Designing a minibinder for a bacterial nucleotidyltransferase family protein

The target is a nucleotidyltransferase family protein from Pseudomonadota, or possibly one domain of it. The site spans a helix, a neighbouring strand and several loops, and it presents both nonpolar and charged side chains.

Target sequence: MAKPGFVIVFPLGLSNSETVFPRFHYVERNGMKPSVALDANREAIRRVVESHRACNARVFGSVVHGDDGEGSDLDILIDPTQETTLFDIGAIRHELLQLLGVPVDVLTPKALPEKFRTKVLAEAVPI

Starting binder, a helical protein of 73 residues: QEYFNPRRDVALAIRQFKEIIAKVSGKQREVGERLLRLLKDWYGSLDTASDEEKFQVFKAVIRFIDEFLAVLQ

The two are predicted to dock like this:
Amino acid sequence: MAKPGFVIVFPLGLSNSETVFPRFHYVERNGMKPSVALDANREAIRRVVESHRACNARVFGSVVHGDDGEGSDLDILIDPTQETTLFDIGAIRHELLQLLGVPVDVLTPKALPEKFRTKVLAEAVPI
Amino acid sequence: QEYFNPRRDVALAIRQFKEIIAKVSGKQREVGERLLRLLKDWYGSLDTASDEEKFQVFKAVIRFIDEFLAVLQ
């Protein structure tokens, strides 16, 4: 397959039947680095993750390396439970984006490409 | 551990979409049904996907769900 599943065109798919484009919301950045947003909201982040049937929230990537900037994502790793679905993970991302006002990625160990998985697991730090 | 096999996880997400769509009507339902078709297309492509492709599908599905939840608001 010529990788058709990797062409993500959200505006085109939605604009046909939807009169509102704020579904691709621009979250106004509050001028914070992800590391600052994390430090100010650690307990709230844990509660969001746990409210969606997941646990063991950790941070990795640029925040852990100390090189995050205003354009960086907050990279969060979570452990799912037996009942956790991708919908739960999407809801976590949704709520954290609104809570923090910075870009957020939410990933699980199994979602990581195998060649990066060991490195990310080794560097991840509990939230 | 196997719960985040992309094939299983996307199938479960499709089931959840169907349940939510069944409880909405009008434009929200119409949009939800269009998004569900896109998810089914992605699901169909996973059988031959590389590890990197599966990762990209995972990220796309998560963003897709996030944006769908925003539409329901």

All structures and outcomes here are computed predictions, and none is a laboratory measurement. Each mutant is made from, and compared with, the best binder so far, called the working design.

1. Lysine goes in place of Phe58, which lies in binder helix 3 against target Leu86, Ile89, Leu107 and Ala111. If this mutation goes ahead, the unmutated working design is predicted to be by far the better binder, so Phe58 stays. The mutant cannot be placed reliably on the target, probably because a nonpolar patch loses its aromatic partner and faces a charge that is costly to bury.

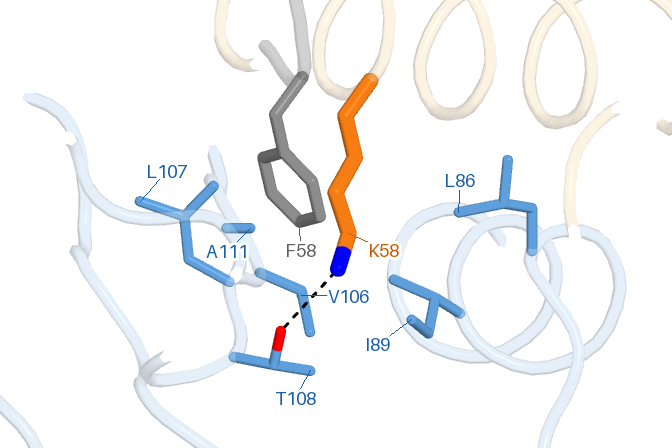
Lysine (orange) in place of binder Phe58 (gray), with target residues in blue, including Leu86, Ile89, Leu107 and Ala111. Here and below, any dashes link polar atoms that lie close in one sampled model; some don't hold up in repeat predictions, and the text doesn't count them.

2. Tyrosine goes in place of Phe17, which rests on target Phe87 from binder helix 1. Modelled in complex, this mutant seems a weaker binder and is set aside. The tyrosine still meets Phe87, but the binder shifts, gaining contacts with target Thr81 and Thr85, losing one with Phe6, and bringing its own Arg63 near target Arg23. There may be too little room for the added hydroxyl.

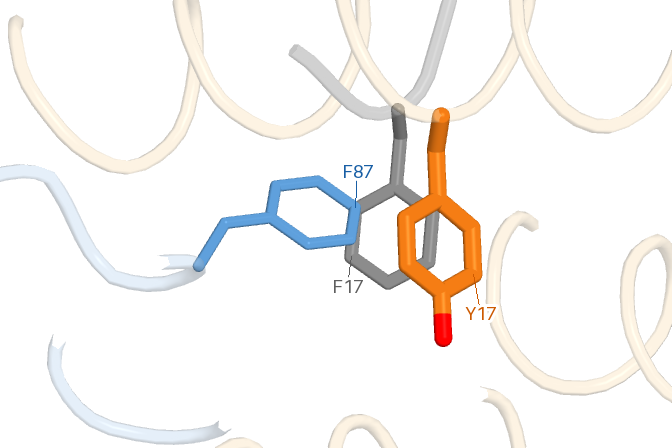
Tyrosine in place of binder Phe17, beside target Phe87.

3. Tyrosine goes in place of Gln16, a binder helix 1 residue that hydrogen-bonds to target Thr85 and touches Phe87. The prediction is weakened binding, so glutamine stays. The ring lies against both residues but makes no hydrogen bond, a loss that plausibly explains the result.

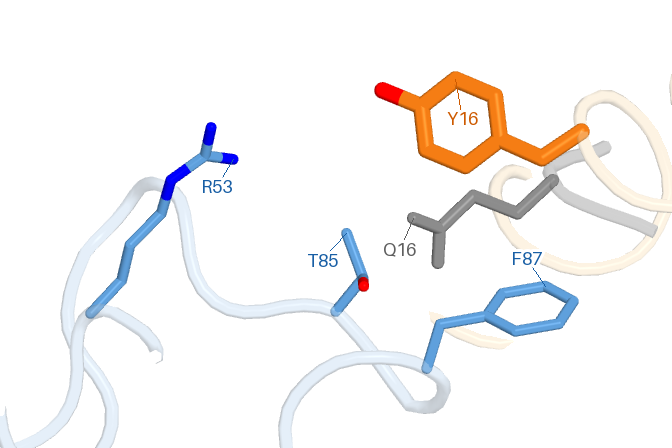
Tyrosine in place of binder Gln16, with target Arg53, Thr85 and Phe87.

4. Isoleucine goes in place of Arg63, which only grazes target Phe24 and Arg93 from binder helix 3. With this mutation, the binder is expected to hold the target much as before, and arginine is retained. Isoleucine brushes target Phe21 and Arg93, apparently trading one marginal set of contacts for another.

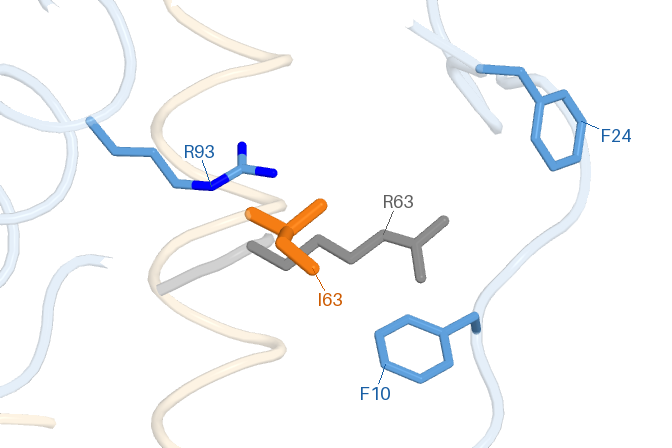
Isoleucine in place of binder Arg63, with target Phe10, Phe24 and Arg93.

5. Serine goes in place of Asp66 in binder helix 3. The aspartate forms a salt bridge with target Arg93, and both touches and hydrogen-bonds to His94. Once serine is in the sequence, predicted affinity is higher, and this becomes the working design. Ser66 lies against both residues, hydrogen-bonding to Arg93 and the His94 backbone. Elsewhere, binder Lys59 reaches target Leu107, while binder Val57 leaves target Phe6. A small hydroxyl side chain may fit well enough here to outweigh the lost charge pair.

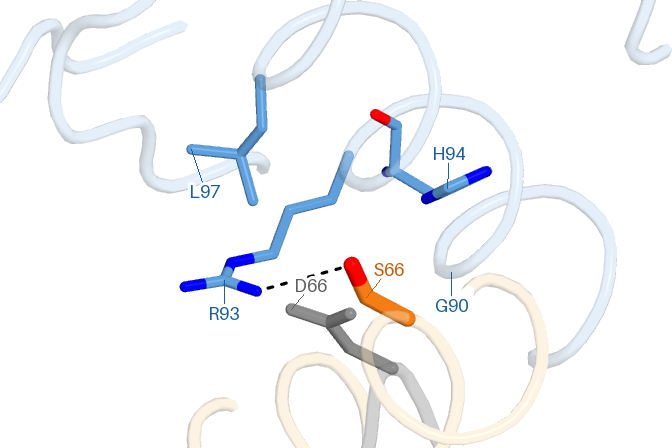
Serine in place of binder Asp66, with target Gly90, Arg93, His94 and Leu97.

6. Leucine goes in place of Gln73, the binder's last residue, which touches and hydrogen-bonds to target His94. In this mutant, computed recognition of the target is about the same, so Gln73 stays. Leucine only skims His94, suggesting that the hydrogen bond at the chain's end is worth little, or that a new contact between binder Leu38 and target Phe10 compensates.

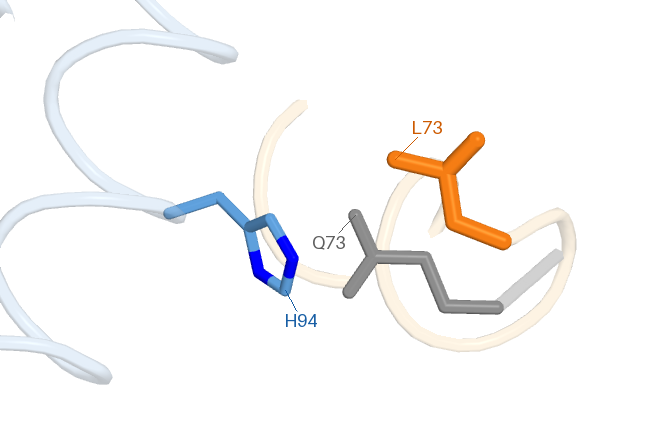
Leucine in place of binder Gln73, near target His94.

7. Serine goes in place of Val31, which sits against target Phe21 from binder helix 2. If this change is made, the mutant is predicted to match the working design, which is therefore kept. Serine has no lasting target contact and the binder shifts, so the valine contact appears dispensable.

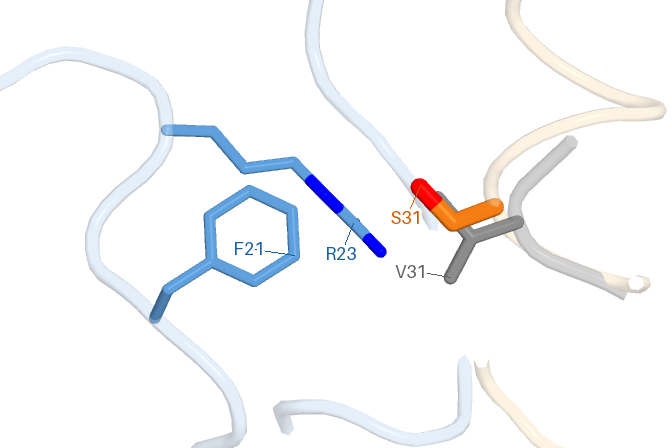
Serine in place of binder Val31, with target Phe21 and Arg23 and the earlier binder overlaid on the new pose.

8. Lysine goes in place of Arg34, a binder helix 2 residue in light contact with target Gly13 and Val20. The modelled mutant seems no different as a binder and is not carried forward. Lysine finds no consistent partner on the target, and there is probably little to lose at this edge.

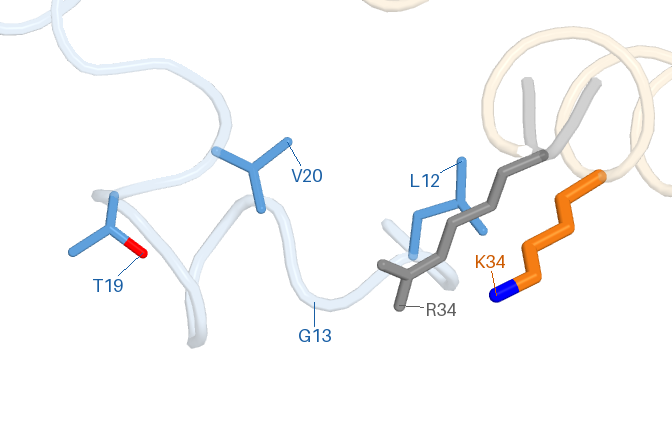
Lysine in place of binder Arg34, with target Leu12, Gly13, Thr19 and Val20.

9. Aspartate goes in place of Glu2, which just reaches target Lys110 from the binder's N-terminal loop. The prediction is greatly improved binding, and the mutant becomes the working design. Asp2 nestles against target Pro80, Pro109 and Lys110 and hydrogen-bonds to Thr108 and the Lys110 backbone, while its own backbone also bonds to Lys110. Binder Tyr3 gains a backbone hydrogen bond with target Pro80. Farther away, contacts form with target Val20 and Phe21, and some with Thr85 and Leu86 lapse. Since the charge is unchanged, the likely cause is length: the shorter side chain seems to let the loop settle closely.

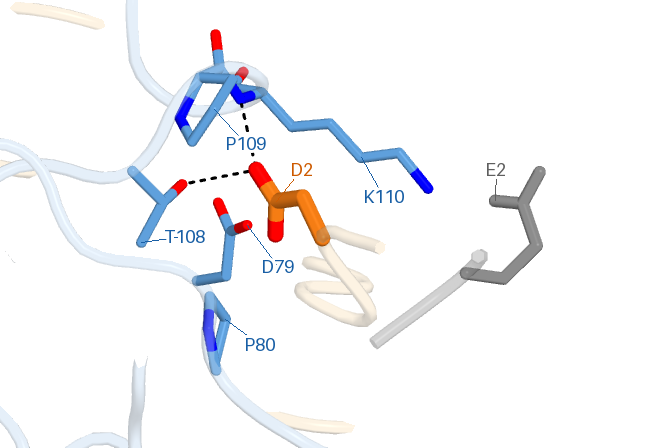
Aspartate in place of binder Glu2, with target Pro80, Thr108, Pro109 and Lys110 and the earlier binder overlaid on the new pose.

10. Glycine goes in place of Ala70, which touches target Phe24 from late in binder helix 3. With glycine, the binder is expected to bind about as avidly as before, and alanine stays. The backbones of binder Gly70 and Ser66 gain hydrogen bonds to target His25 and His94 respectively, perhaps offsetting the missing methyl group.

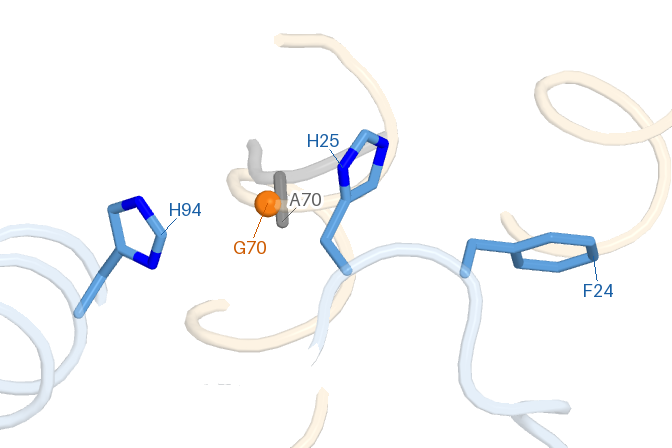
Glycine in place of binder Ala70, with target Phe24, His25 and His94.

11. Leucine goes in place of Phe4, a binder loop residue lying on target Leu86, Lys110 and Ala111. Once leucine is present, predicted affinity is lower, so Phe4 remains. Leu4 rests instead on target Pro80 and Thr108, with a backbone hydrogen bond to Lys110. Binder Asp2 loses its Pro80 contact, its Thr108 hydrogen bond and the bond from its backbone to Lys110. The ring probably helps position the whole loop.

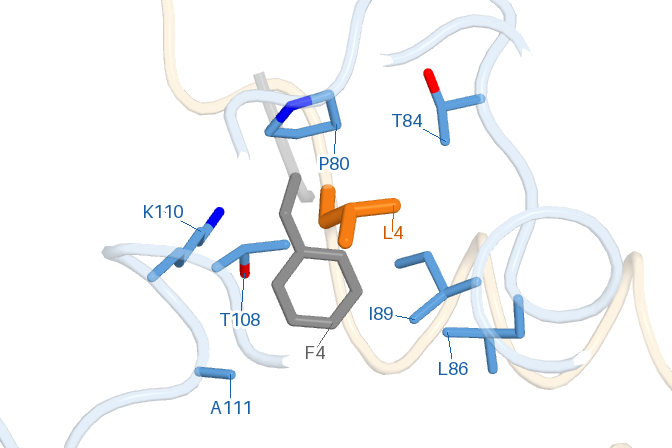
Leucine in place of binder Phe4, with target Pro80, Leu86, Thr108, Lys110 and Ala111.

12. Alanine goes in place of Phe17, still resting on target Phe87 from binder helix 1. In this mutant, computed recognition is better, and it becomes the working design. Alanine hardly reaches Phe87, but binder Ala13, Leu35 and Phe68 now contact that ring, while binder Leu69 leaves target His94. Removing bulk may let the helices close around Phe87, which would also fit tyrosine's poorer showing here.

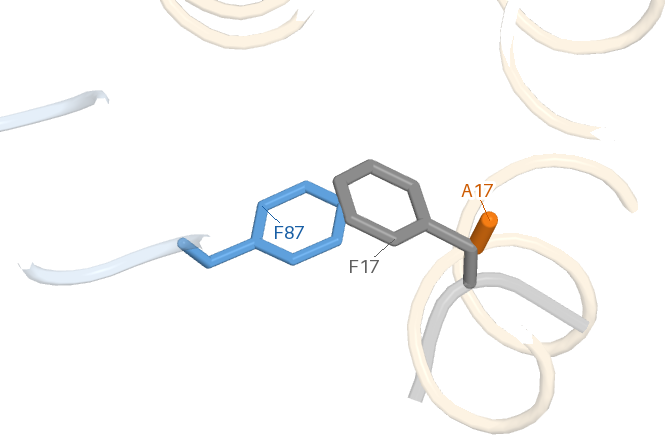
Alanine in place of binder Phe17, beside target Phe87.

13. Aspartate goes in place of Glu67, which leans on target Phe24 from binder helix 3. If this mutation goes ahead, predicted binding roughly equals that of the working design, so glutamate stays. Aspartate touches target Phe21 instead, and neither aromatic neighbour appears to favor a particular length of acid.

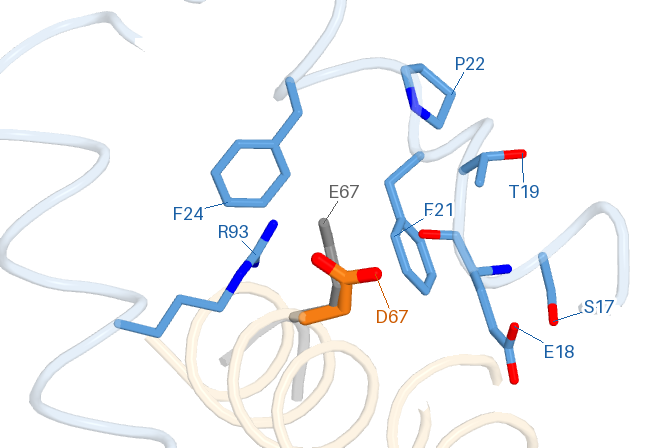
Aspartate in place of binder Glu67, with target residues including Phe21, Phe24 and Arg93.

14. Glycine again goes in place of binder Ala70, which now only grazes target His94. Modelled with the target, the mutant seems neither stronger nor weaker, and Ala70 is kept. Glycine grazes His94 too, and the binder's Ser66 backbone gains a hydrogen bond to it. The methyl group seems to matter little in either setting.

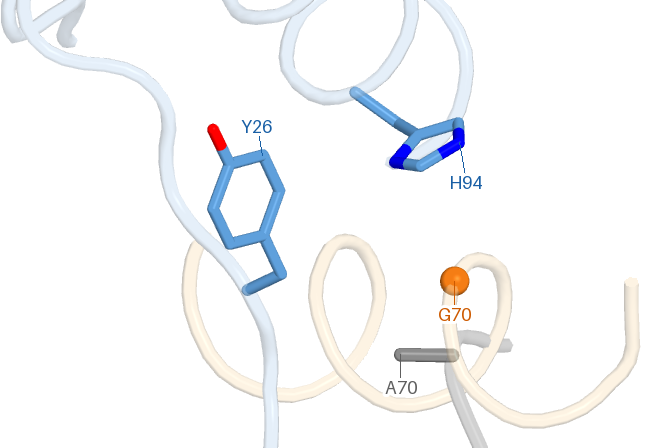
Glycine in place of binder Ala70, with target Tyr26 and His94.

15. Glutamate goes in place of binder Arg63, which now forms a salt bridge with target Asp105 while lying against the similarly charged target Arg93. The prediction is essentially unchanged binding, so arginine stays. Glutamate keeps the Arg93 contact and pairs with target Arg23. Having partners of both signs nearby may explain why charge reversal is tolerated.

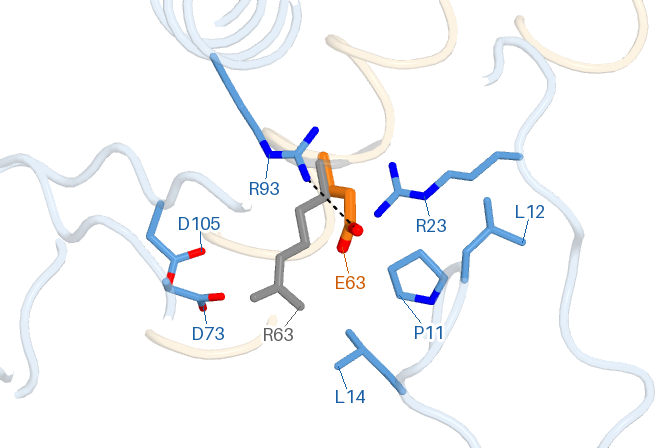
Glutamate in place of binder Arg63, with target residues including Arg23, Arg93 and Asp105.

16. Isoleucine goes in place of Ala60, a binder helix 3 residue with no regular target contact. With isoleucine, the binder is expected to bind much as before, and the working design stands. Ile60 reaches target Leu12, and binder Ala49 meets target Phe6. The contacts do not explain why this extra packing brings no gain.

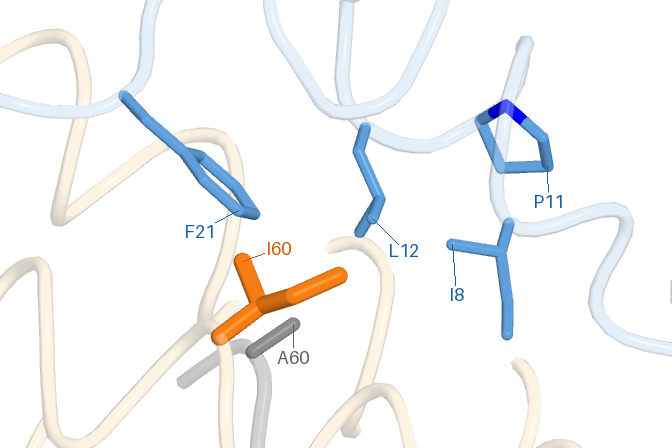
Isoleucine in place of binder Ala60, with target Ile8, Pro11, Leu12 and Phe21.

The best design overall carries aspartate in place of Glu2, alanine in place of Phe17 and serine in place of Asp66. It is predicted to bind far better than the start, with a confidently modelled interface.

Final sequence: QDYFNPRRDVALAIRQAKEIIAKVSGKQREVGERLLRLLKDWYGSLDTASDEEKFQVFKAVIRFISEFLAVLQ

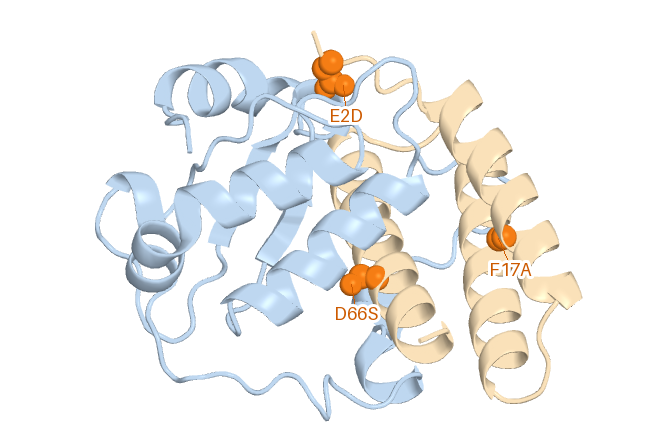
The final complex, with the target pale blue, the binder pale orange and side chains that differ from the start as orange spheres.

The predictions favor phenylalanine at binder position 58, against target Ile89, Leu107 and Ala111, and at position 4, against target Leu86 and Lys110. They also favor short side chains at three binder positions: aspartate at 2, to hydrogen-bond with target Thr108 and Lys110; alanine at 17, apparently making room for target Phe87; and serine at 66, beside target Arg93 and His94. Binder positions 31, 34, 60, 63, 67, 70 and 73 tolerate the mutations tried. The changes to avoid, by these predictions, are lysine at 58, leucine at 4, tyrosine in place of Gln16 and an aromatic ring at 17.